# Side-chain replacements in a nanobody directed at ribosomal protein bL28

The target was large ribosomal subunit protein bL28 of Mesorhizobium japonicum: MSRTCELTAKAVQTGNNVSHANNKTKRRFLPNLVNVTLISEALNQNVRLRISANALRSVEHRGGLDAFLAKADVKELSQRARLLKKQIAKKLAEQVAA

The starting binder was a nanobody, numbered sequentially along its chain: QVQLVESGGGLVQAGGSLRLSCAASGRFGSGYAVGWFRQAPGKEREFVAAIEWQDDDEYYADSVKGRFTISRDNAKNTVYLQMNSLKPEDTAVYYCAAYDLSAVPRRRKPYLSYWGQGTQVTVSS

Folding the sequences together gives this model.
């Protein structure tokens, strides 16, 4: 069972490092995943996510979860993130109507 | 400056179909959606359906899901709303609008939204 970021479509990677003169032991490269609670202002709720540190930095840089999802390319989003994006976009459309 | 022109409205019997068109002149930013909104007499304007300009993701109000289909023709810069199984409750002025999805954190009035003039849809019983 792989551990994956719940925002970006990143998976656990396996790679080889050769160190100490011909050390051929495989090392697993796990993405740094953190458990965070992010606020969705559009949904008026807290969203608990397990995400990569890189994804969290991207969220912070873009100004929060809603802004991150609104600008994100759906090809780069996890399945859960795509569902969140749809919910948020629908809420925005309802606010535009009012 | 962007202009939106709706067409395709009219009178139809319940159970019938209509297809609305929204032709856009000008360009939107990549974070925009184009969608349909409607206002019946004495009611507030409500969301109907929208499609993202970049990714073709589709969104529907619960009242129309399964009956209406939104689509886009990139070559004609046009968004369509296929309305099937029409009900008298669908009678309204239908407006096309373009709006910025990335404006969510600034949930005041959308200052970058563009609206068409509206097209009347009347569904008789």
């Amino acid at each position: 069972m792989s551990r994956t970021c719940e925002l970006t479509a990143k998976a656990v990677q396996t790679g080889n490092n050769v160190s100490h003169a011909n050390n051929k032991t495989k090392r697993r490269f796990l993405p740094n995943l953190v458990n965070v609670t992010l606020i969705s202002e559009a949904l008026n709720q807290n969203v608990r996510l397990r995400i990569s540190a890189n994804a969290l930095r991207s969220v912070e840089h873009r100004g929060g979860l809603d802004a991150f999802l609104a600008k994100a390319d759906v090809k780069e989003l996890s399945q859960r993130a795509r569902l969140l994006k749809k919910q948020i976009a629908k809420k925005l459309a309802e606010q535009v109507a009012a | 400056q962007v202009q939106l022109v709706e067409s395709g409205g009219g009178l139809v019997q319940a159970g019938g179909s209509l297809r609305l068109s929204c032709a856009a002149s000008g360009r939107f930013g990549s974070g925009y959606a184009v969608g349909w909104f409607r206002q019946a007499p004495g009611k507030e304007r409500e969301f109907v359906a929208a499609i993202e300009w970049q990714d073709d993701d589709e969104y529907y109000a619960d009242s129309v899901k399964g009956r209406f289909t939104i689509s886009r023709d990139n070559a004609k810069n046009t968004v369509y709303l296929q309305m099937n199984s029409l009900k008298p409750e669908d009678t309204a002025v239908y407006y096309c609008a373009a709006y910025d999805l990335s404006a969510v954190p600034r949930r005041r009035k959308p200052y970058l939204s563009y609206w068409g003039q509206g097209t009347q849809v009347t569904v008789s019983s």

All structures and binding outcomes described here were computed, and none was measured.

Trial 1. The Y59G+Y99K variant was predicted to bind far more loosely than the starting design, which served as the reference. Y59 in the binder's CDR2 had packed against target K86 and A89, and Y99 in CDR3 against target A93 and V96. The variant yielded no reliable pose. Removing one ring and putting a charge in place of the other probably sacrificed nonpolar contact, although the effects could not be separated.

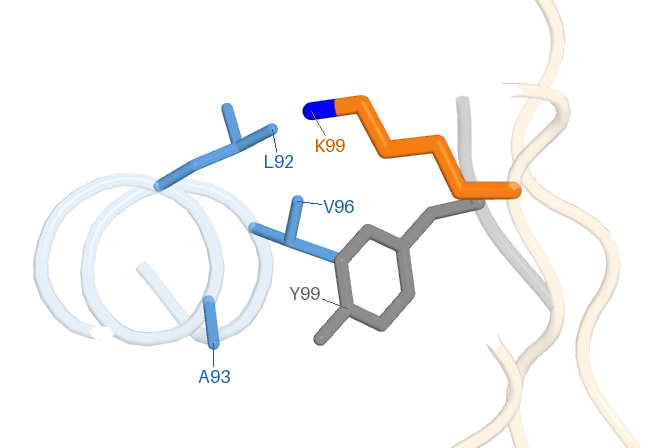
Y99K laid onto the earlier pose near target L92, A93 and V96, with the old side chain gray, the new one orange and target residues blue. These views use one predicted model apiece and draw its polar contacts as dashes; the text counts only contacts that most of the models share.

Trial 2. For P110M, computed affinity was similar to that of the reference, which was retained. The CDR3 proline had made no consistent contact with the target, whereas methionine reached target V96. Binder F37, Y99 and W115 already packed on that valine, so a further partner may have had little to add.

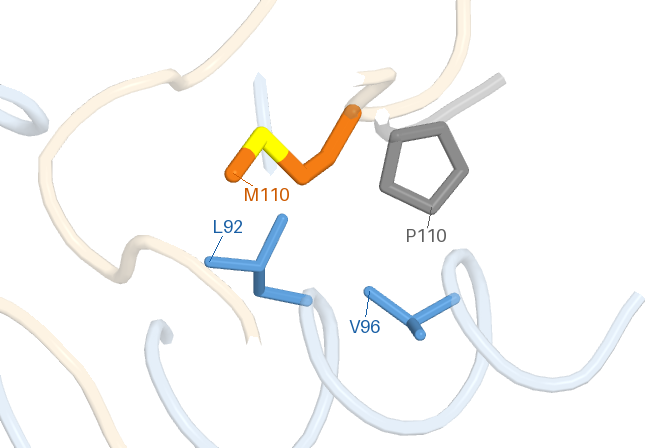
P110M beside target L92 and V96.

Trial 3. Y99E+V104A was strongly unfavorable for predicted binding and was discarded. In CDR3, Y99 had rested on target A93 and V96, and V104 on target L92; the variant could not be placed with confidence. A carboxylate is costly to bury against nonpolar side chains, and alanine has less reach than valine, so either replacement could have contributed.

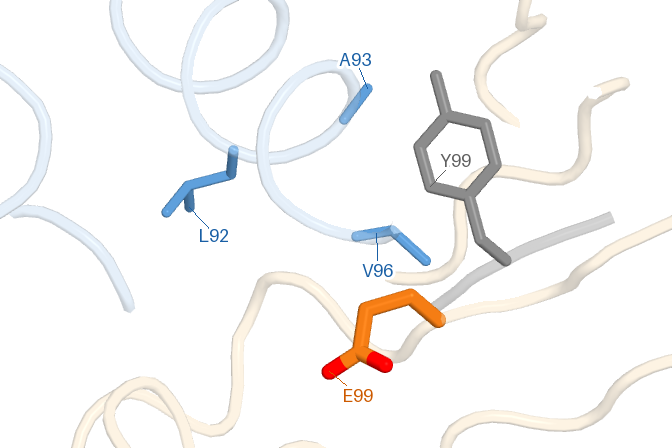
Y99E near target L92, A93 and V96.

Trial 4. With V104I alone, binding was expected to be comparable, and the reference stood. Isoleucine preserved the valine's contact with target L92 and extended to target V96. This nonpolar patch apparently accepted a slightly larger branched side chain without rewarding it.

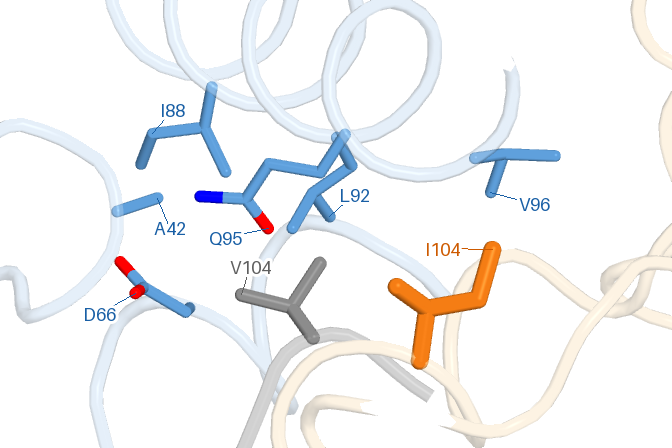
V104I among target residues including L92, Q95 and V96.

Trial 5. D55N+E58D was predicted to tighten binding and became the reference. In CDR2, D55 had packed on target V74 while lying close to the like charge of target D73; the neutral asparagine only grazed target A72, V74 and K85. Binder E58 had scarcely reached target K86, but the shorter aspartate formed a salt bridge and a backbone hydrogen bond with it. Binder D57 also paired with that lysine, and binder P105 met target A42. Relief of repulsion and better charge pairing were both plausible causes, and neither replacement was tested alone.

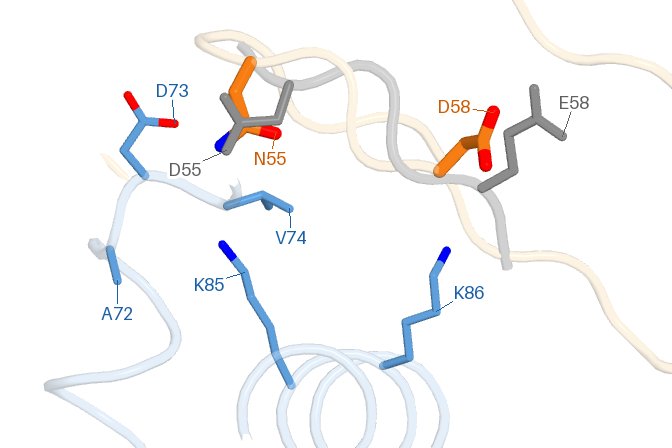
D55N+E58D with target A72, D73, V74, K85 and K86.

Trial 6. The modelled affinity of L101I+V104I+P105E was similar to that of the reference, and the set was not adopted. The pose shifted, and all three CDR3 positions found new partners. Position 101 moved from target A89 to L92, position 104 went from no stable contact to packing on target D66 and L92, and position 105 left target E41 and A42 for A67. The loop seemed to have exchanged one arrangement for another of equal merit.

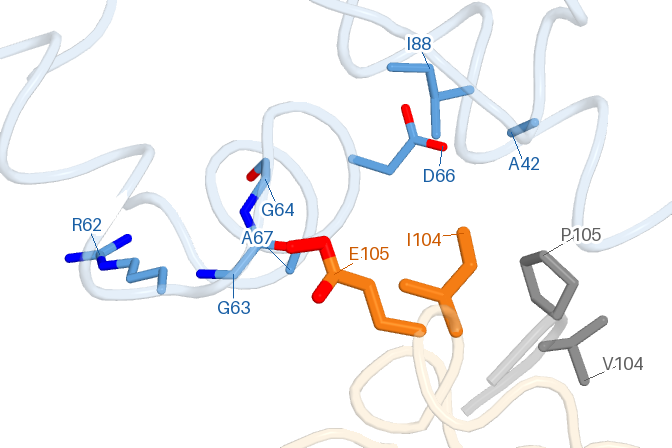
P105E+V104I, with the old binder laid onto the new pose, near target A42, D66, A67 and I88.

Trial 7. P105I was favorable for predicted binding and was carried forward. Proline had lain against target E41 and A42, whereas isoleucine packed on target D66 and L92. Elsewhere, binder F47 gained contact with target E94, binder N55 packed on target V74, and binder Y60 made a backbone hydrogen bond to target K90. A branched aliphatic side chain is a natural partner for leucine, and release from the proline ring may also have let CDR3 settle differently.

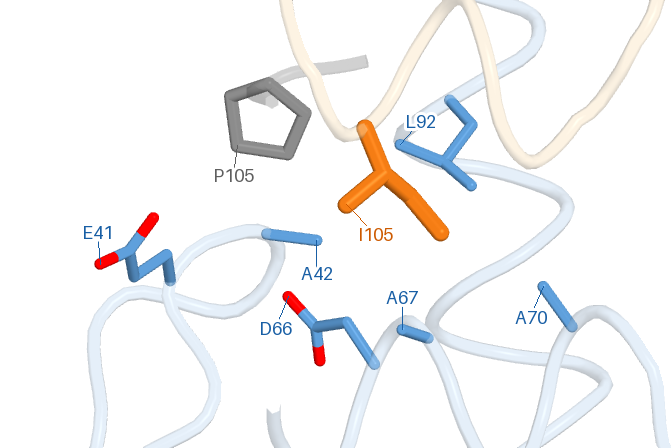
P105I with target E41, A42, D66, A67 and L92.

Trial 8. With E52F+V104I, the expected binding was comparable, leaving the reference unchanged. In CDR2, the salt bridge from E52 to target K85 gave way to phenylalanine packing on target K85, K86 and A89. Binder I104 kept the valine's contacts with target L92 and V96 but not Q95. Binder F37 gained target A93 and binder D57 paired with target R82, while the D58 salt bridge and the recently acquired F47 and Y60 contacts disappeared. Gains and losses appeared to cancel.

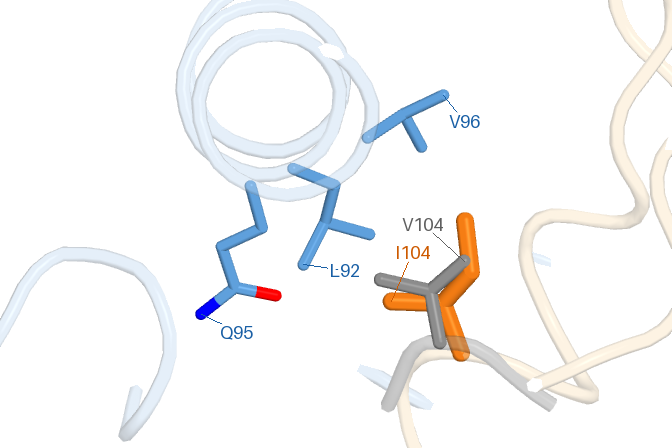
V104I against target L92, Q95 and V96.

Trial 9. L101Y was predicted to loosen binding and was set aside. This CDR3 leucine had only brushed target A70 and L92, whereas tyrosine packed on target A70 and A89. However, binder N55 lost its packing on target V74, and binder Y60 its hydrogen bond to target K90. The larger ring may have gained local contact at the price of disturbing the fit elsewhere.

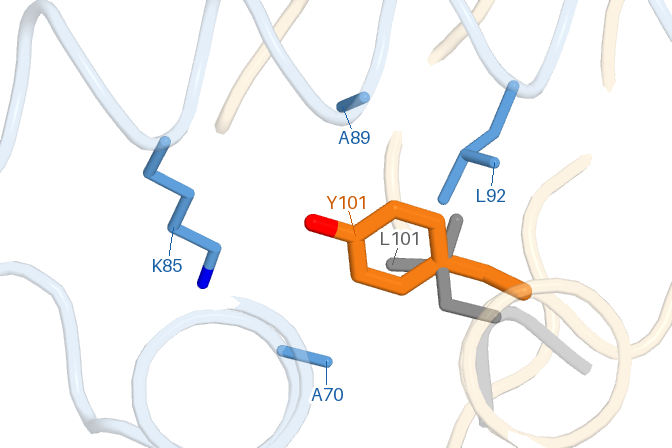
L101Y among target A70, K85, A89 and L92.

Trial 10. For D57S, computed affinity was higher, and the variant became the reference. The CDR2 aspartate had packed on target V74, while serine lay only lightly against target V74, K85 and K86. The visible gain was at nearby binder N55, which now formed hydrogen bonds to the backbone of target A72 and V74. Taking a charge away from the valine and making room for the asparagine may both have helped.

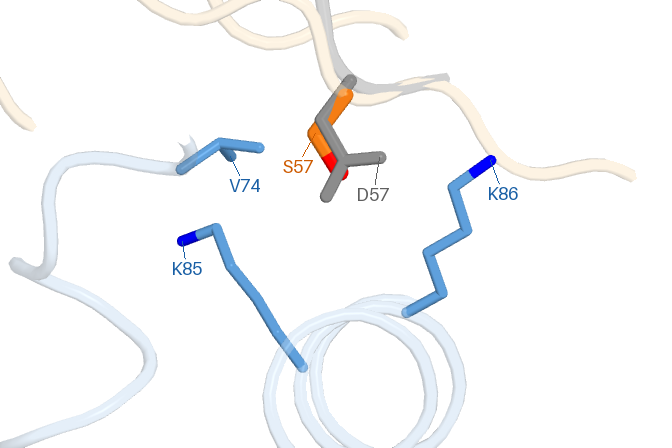
D57S near target V74, K85 and K86.

Trial 11. E52M+S57F+Y59L, all in CDR2, was unfavorable for predicted binding and was not kept. Methionine gave up the salt bridge to target K85 and found no lasting contact in return. Phenylalanine packed on target V74, K85, K86 and A89, far more fully than serine, and leucine preserved the tyrosine's contacts with target A89 and K90. Binder N55 lost its hydrogen bonds to the target backbone. The added packing apparently failed to repay the lost polar interactions, though no single replacement could be blamed.

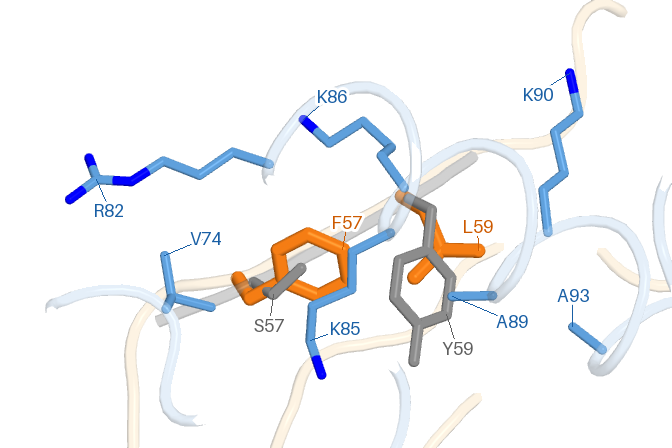
S57F+Y59L with target residues including V74, K85, K86, A89 and K90.

Trial 12. With E52F alone, binding was expected to be comparable, so glutamate was retained. The ring replaced the salt bridge to target K85 with packing on target V74, K85, K86 and A89. Binder N55 traded its bonds to the target backbone for one to target D73, which binder Q54 also touched. Binder F37 gained target A93, and binder F47 lost target E94. A lysine offers both a charged tip and a hydrocarbon stem, and engaging either seemed to serve about equally well.

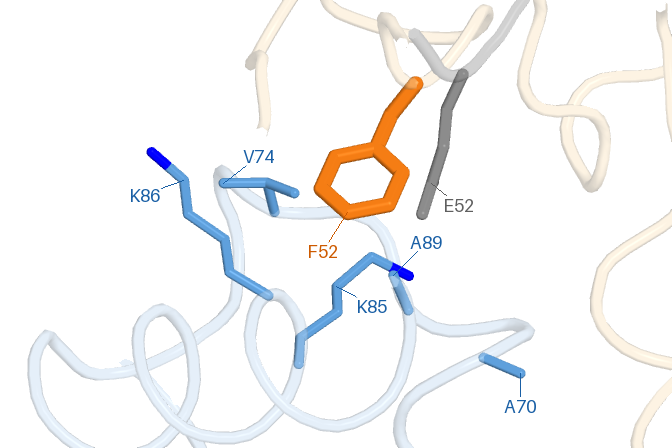
E52F among target A70, V74, K85, K86 and A89.

Trial 13. The Y99F+L101Y variant was predicted to bind much more loosely and was discarded. Binder F99 kept the tyrosine's contacts with target A93 and V96, while position 101 extended from target A70 to A89 and L92 as well. Binder N55 lost its hydrogen bonds to the target backbone, and binder Y59 moved from target K90 to K86. As in trial 9, tyrosine at 101 coincided with disruption in CDR2. Removing the hydroxyl at 99 may have deepened the loss, but the contacts did not show how.

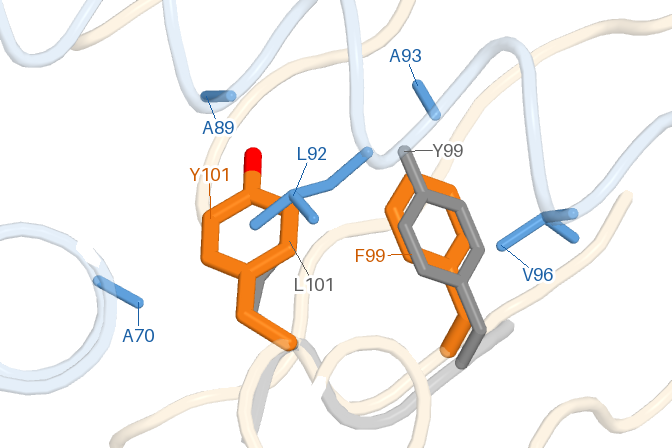
Y99F+L101Y with target A70, A89, L92, A93 and V96.

Trial 14. For V104G, modelled affinity was lower than that of the reference, which stood. Valine had packed on target L92, Q95 and V96, whereas glycine scarcely reached L92. Binder I105 lost target A67, binder Y59 slid from target K90 to K86, and binder S102 gained target K71. Together with the tolerance of isoleucine, this suggested that position 104 needed enough nonpolar bulk to cover the patch. Glycine may also have made the loop more mobile.

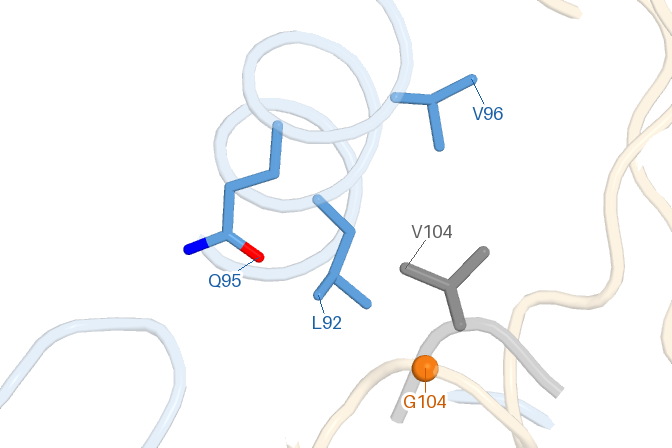
V104G facing target L92, Q95 and V96.

Trial 15. Q54N had essentially no effect on predicted binding and was not adopted here. Neither amide made a persistent contact with the target, so shortening this CDR2 side chain presumably left the interface much as it was.

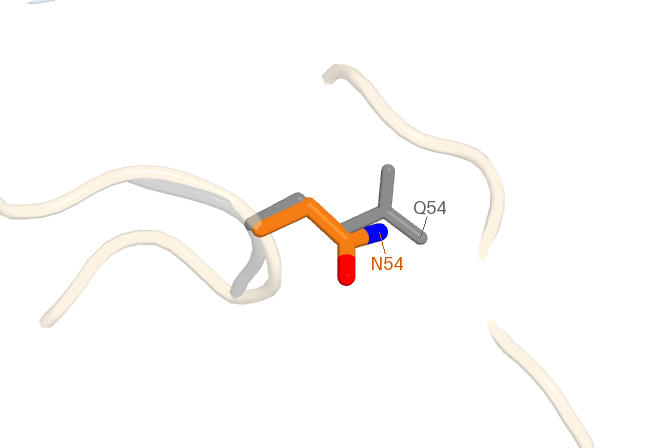
Q54N, with no target residue close enough to be drawn.

Trial 16. With S57A+S102R+I105F, binding was expected to be far poorer, and the reference was kept. Binder A57 still grazed target V74 and K85 but no longer K86. In CDR3, arginine packed on target K71, which serine had only brushed, bringing like charges together. Phenylalanine retained the isoleucine's contacts with target D66 and A67 but lost L92. Binder Y99 gained target L92 and Y59 moved from target K90 to K86, while binder V104 lost target V96 and F47 lost target E94. Repulsion and poorer aliphatic packing were likely contributors, though their shares were unresolved.

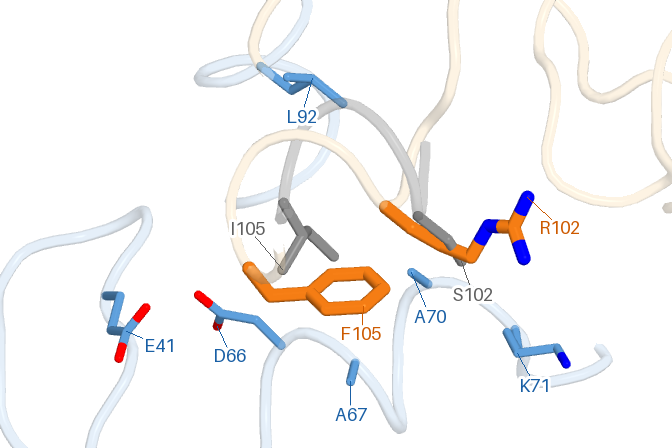
S102R+I105F near target residues including D66, A67, K71 and L92.

Trial 17. G31T+Q54N+S102L was predicted to bind more tightly and became the reference. Threonine in CDR1 packed on target K71, where glycine had made no regular contact. Leucine in CDR3 turned the serine's light touch on that lysine into packing on target A67 and K71. Binder N54 remained out of contact. The gain came despite lost packing of binder F47, Y59 and I105 on target E94, K90 and A67, respectively. Since Q54N alone had been neutral, uncharged packing around target K71 was the likeliest explanation, with credit undivided between positions 31 and 102.

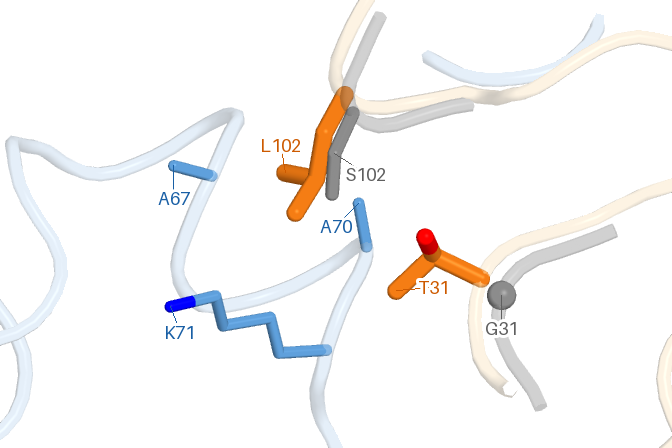
G31T+S102L with target A67, A70 and K71.

The best design overall came from trial 17 and carried G31T+Q54N+D55N+D57S+E58D+S102L+P105I. Its interface was modelled with confidence, and its predicted binding was far better than that of the starting design.

Its sequence was: QVQLVESGGGLVQAGGSLRLSCAASGRFGSTYAVGWFRQAPGKEREFVAAIEWNNDSDYYADSVKGRFTISRDNAKNTVYLQMNSLKPEDTAVYYCAAYDLLAVIRRRKPYLSYWGQGTQVTVSS

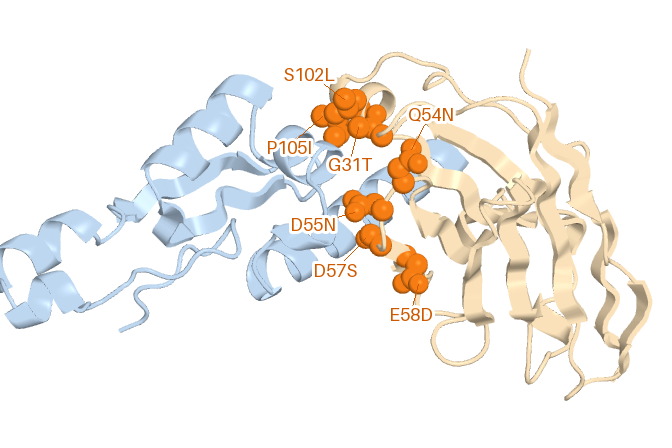
The final complex, with the target pale blue, the binder pale orange and side chains that differ from the start as orange spheres.

The predictions favored nonpolar cover for the helical surface around target L92, A93, V96 and A97. Binder F37, F47, Y99, Y111 and W115 supplied aromatic packing, and framework R45 bonded to the backbone of target A97. Branched aliphatic residues suited CDR3: valine or isoleucine at 104, isoleucine at 105 against target D66 and L92, and leucine at 101 against target A70. Target K71 was best met by uncharged side chains, as in the pairing of binder T31 and L102.

The remaining favored contacts were largely polar. Binder E52, D58 and D62 paired with target K85, K86 and K90, although phenylalanine served comparably at 52, and binder Y59 rested on target A89. A neutral amide at binder 55, accompanied by serine at 57, engaged the backbone of target A72 and V74 without setting a negative charge beside target D73.

The predictions argued directly against tyrosine at binder 101 and glycine at 104. Less certainly, because the evidence came from combined replacements, they disfavored replacing Y59 or Y99, placing a positive charge at 102, and putting phenylalanine at 57 or 105. Added contact alone was a poor guide, since larger side chains often gained it while interactions elsewhere were lost.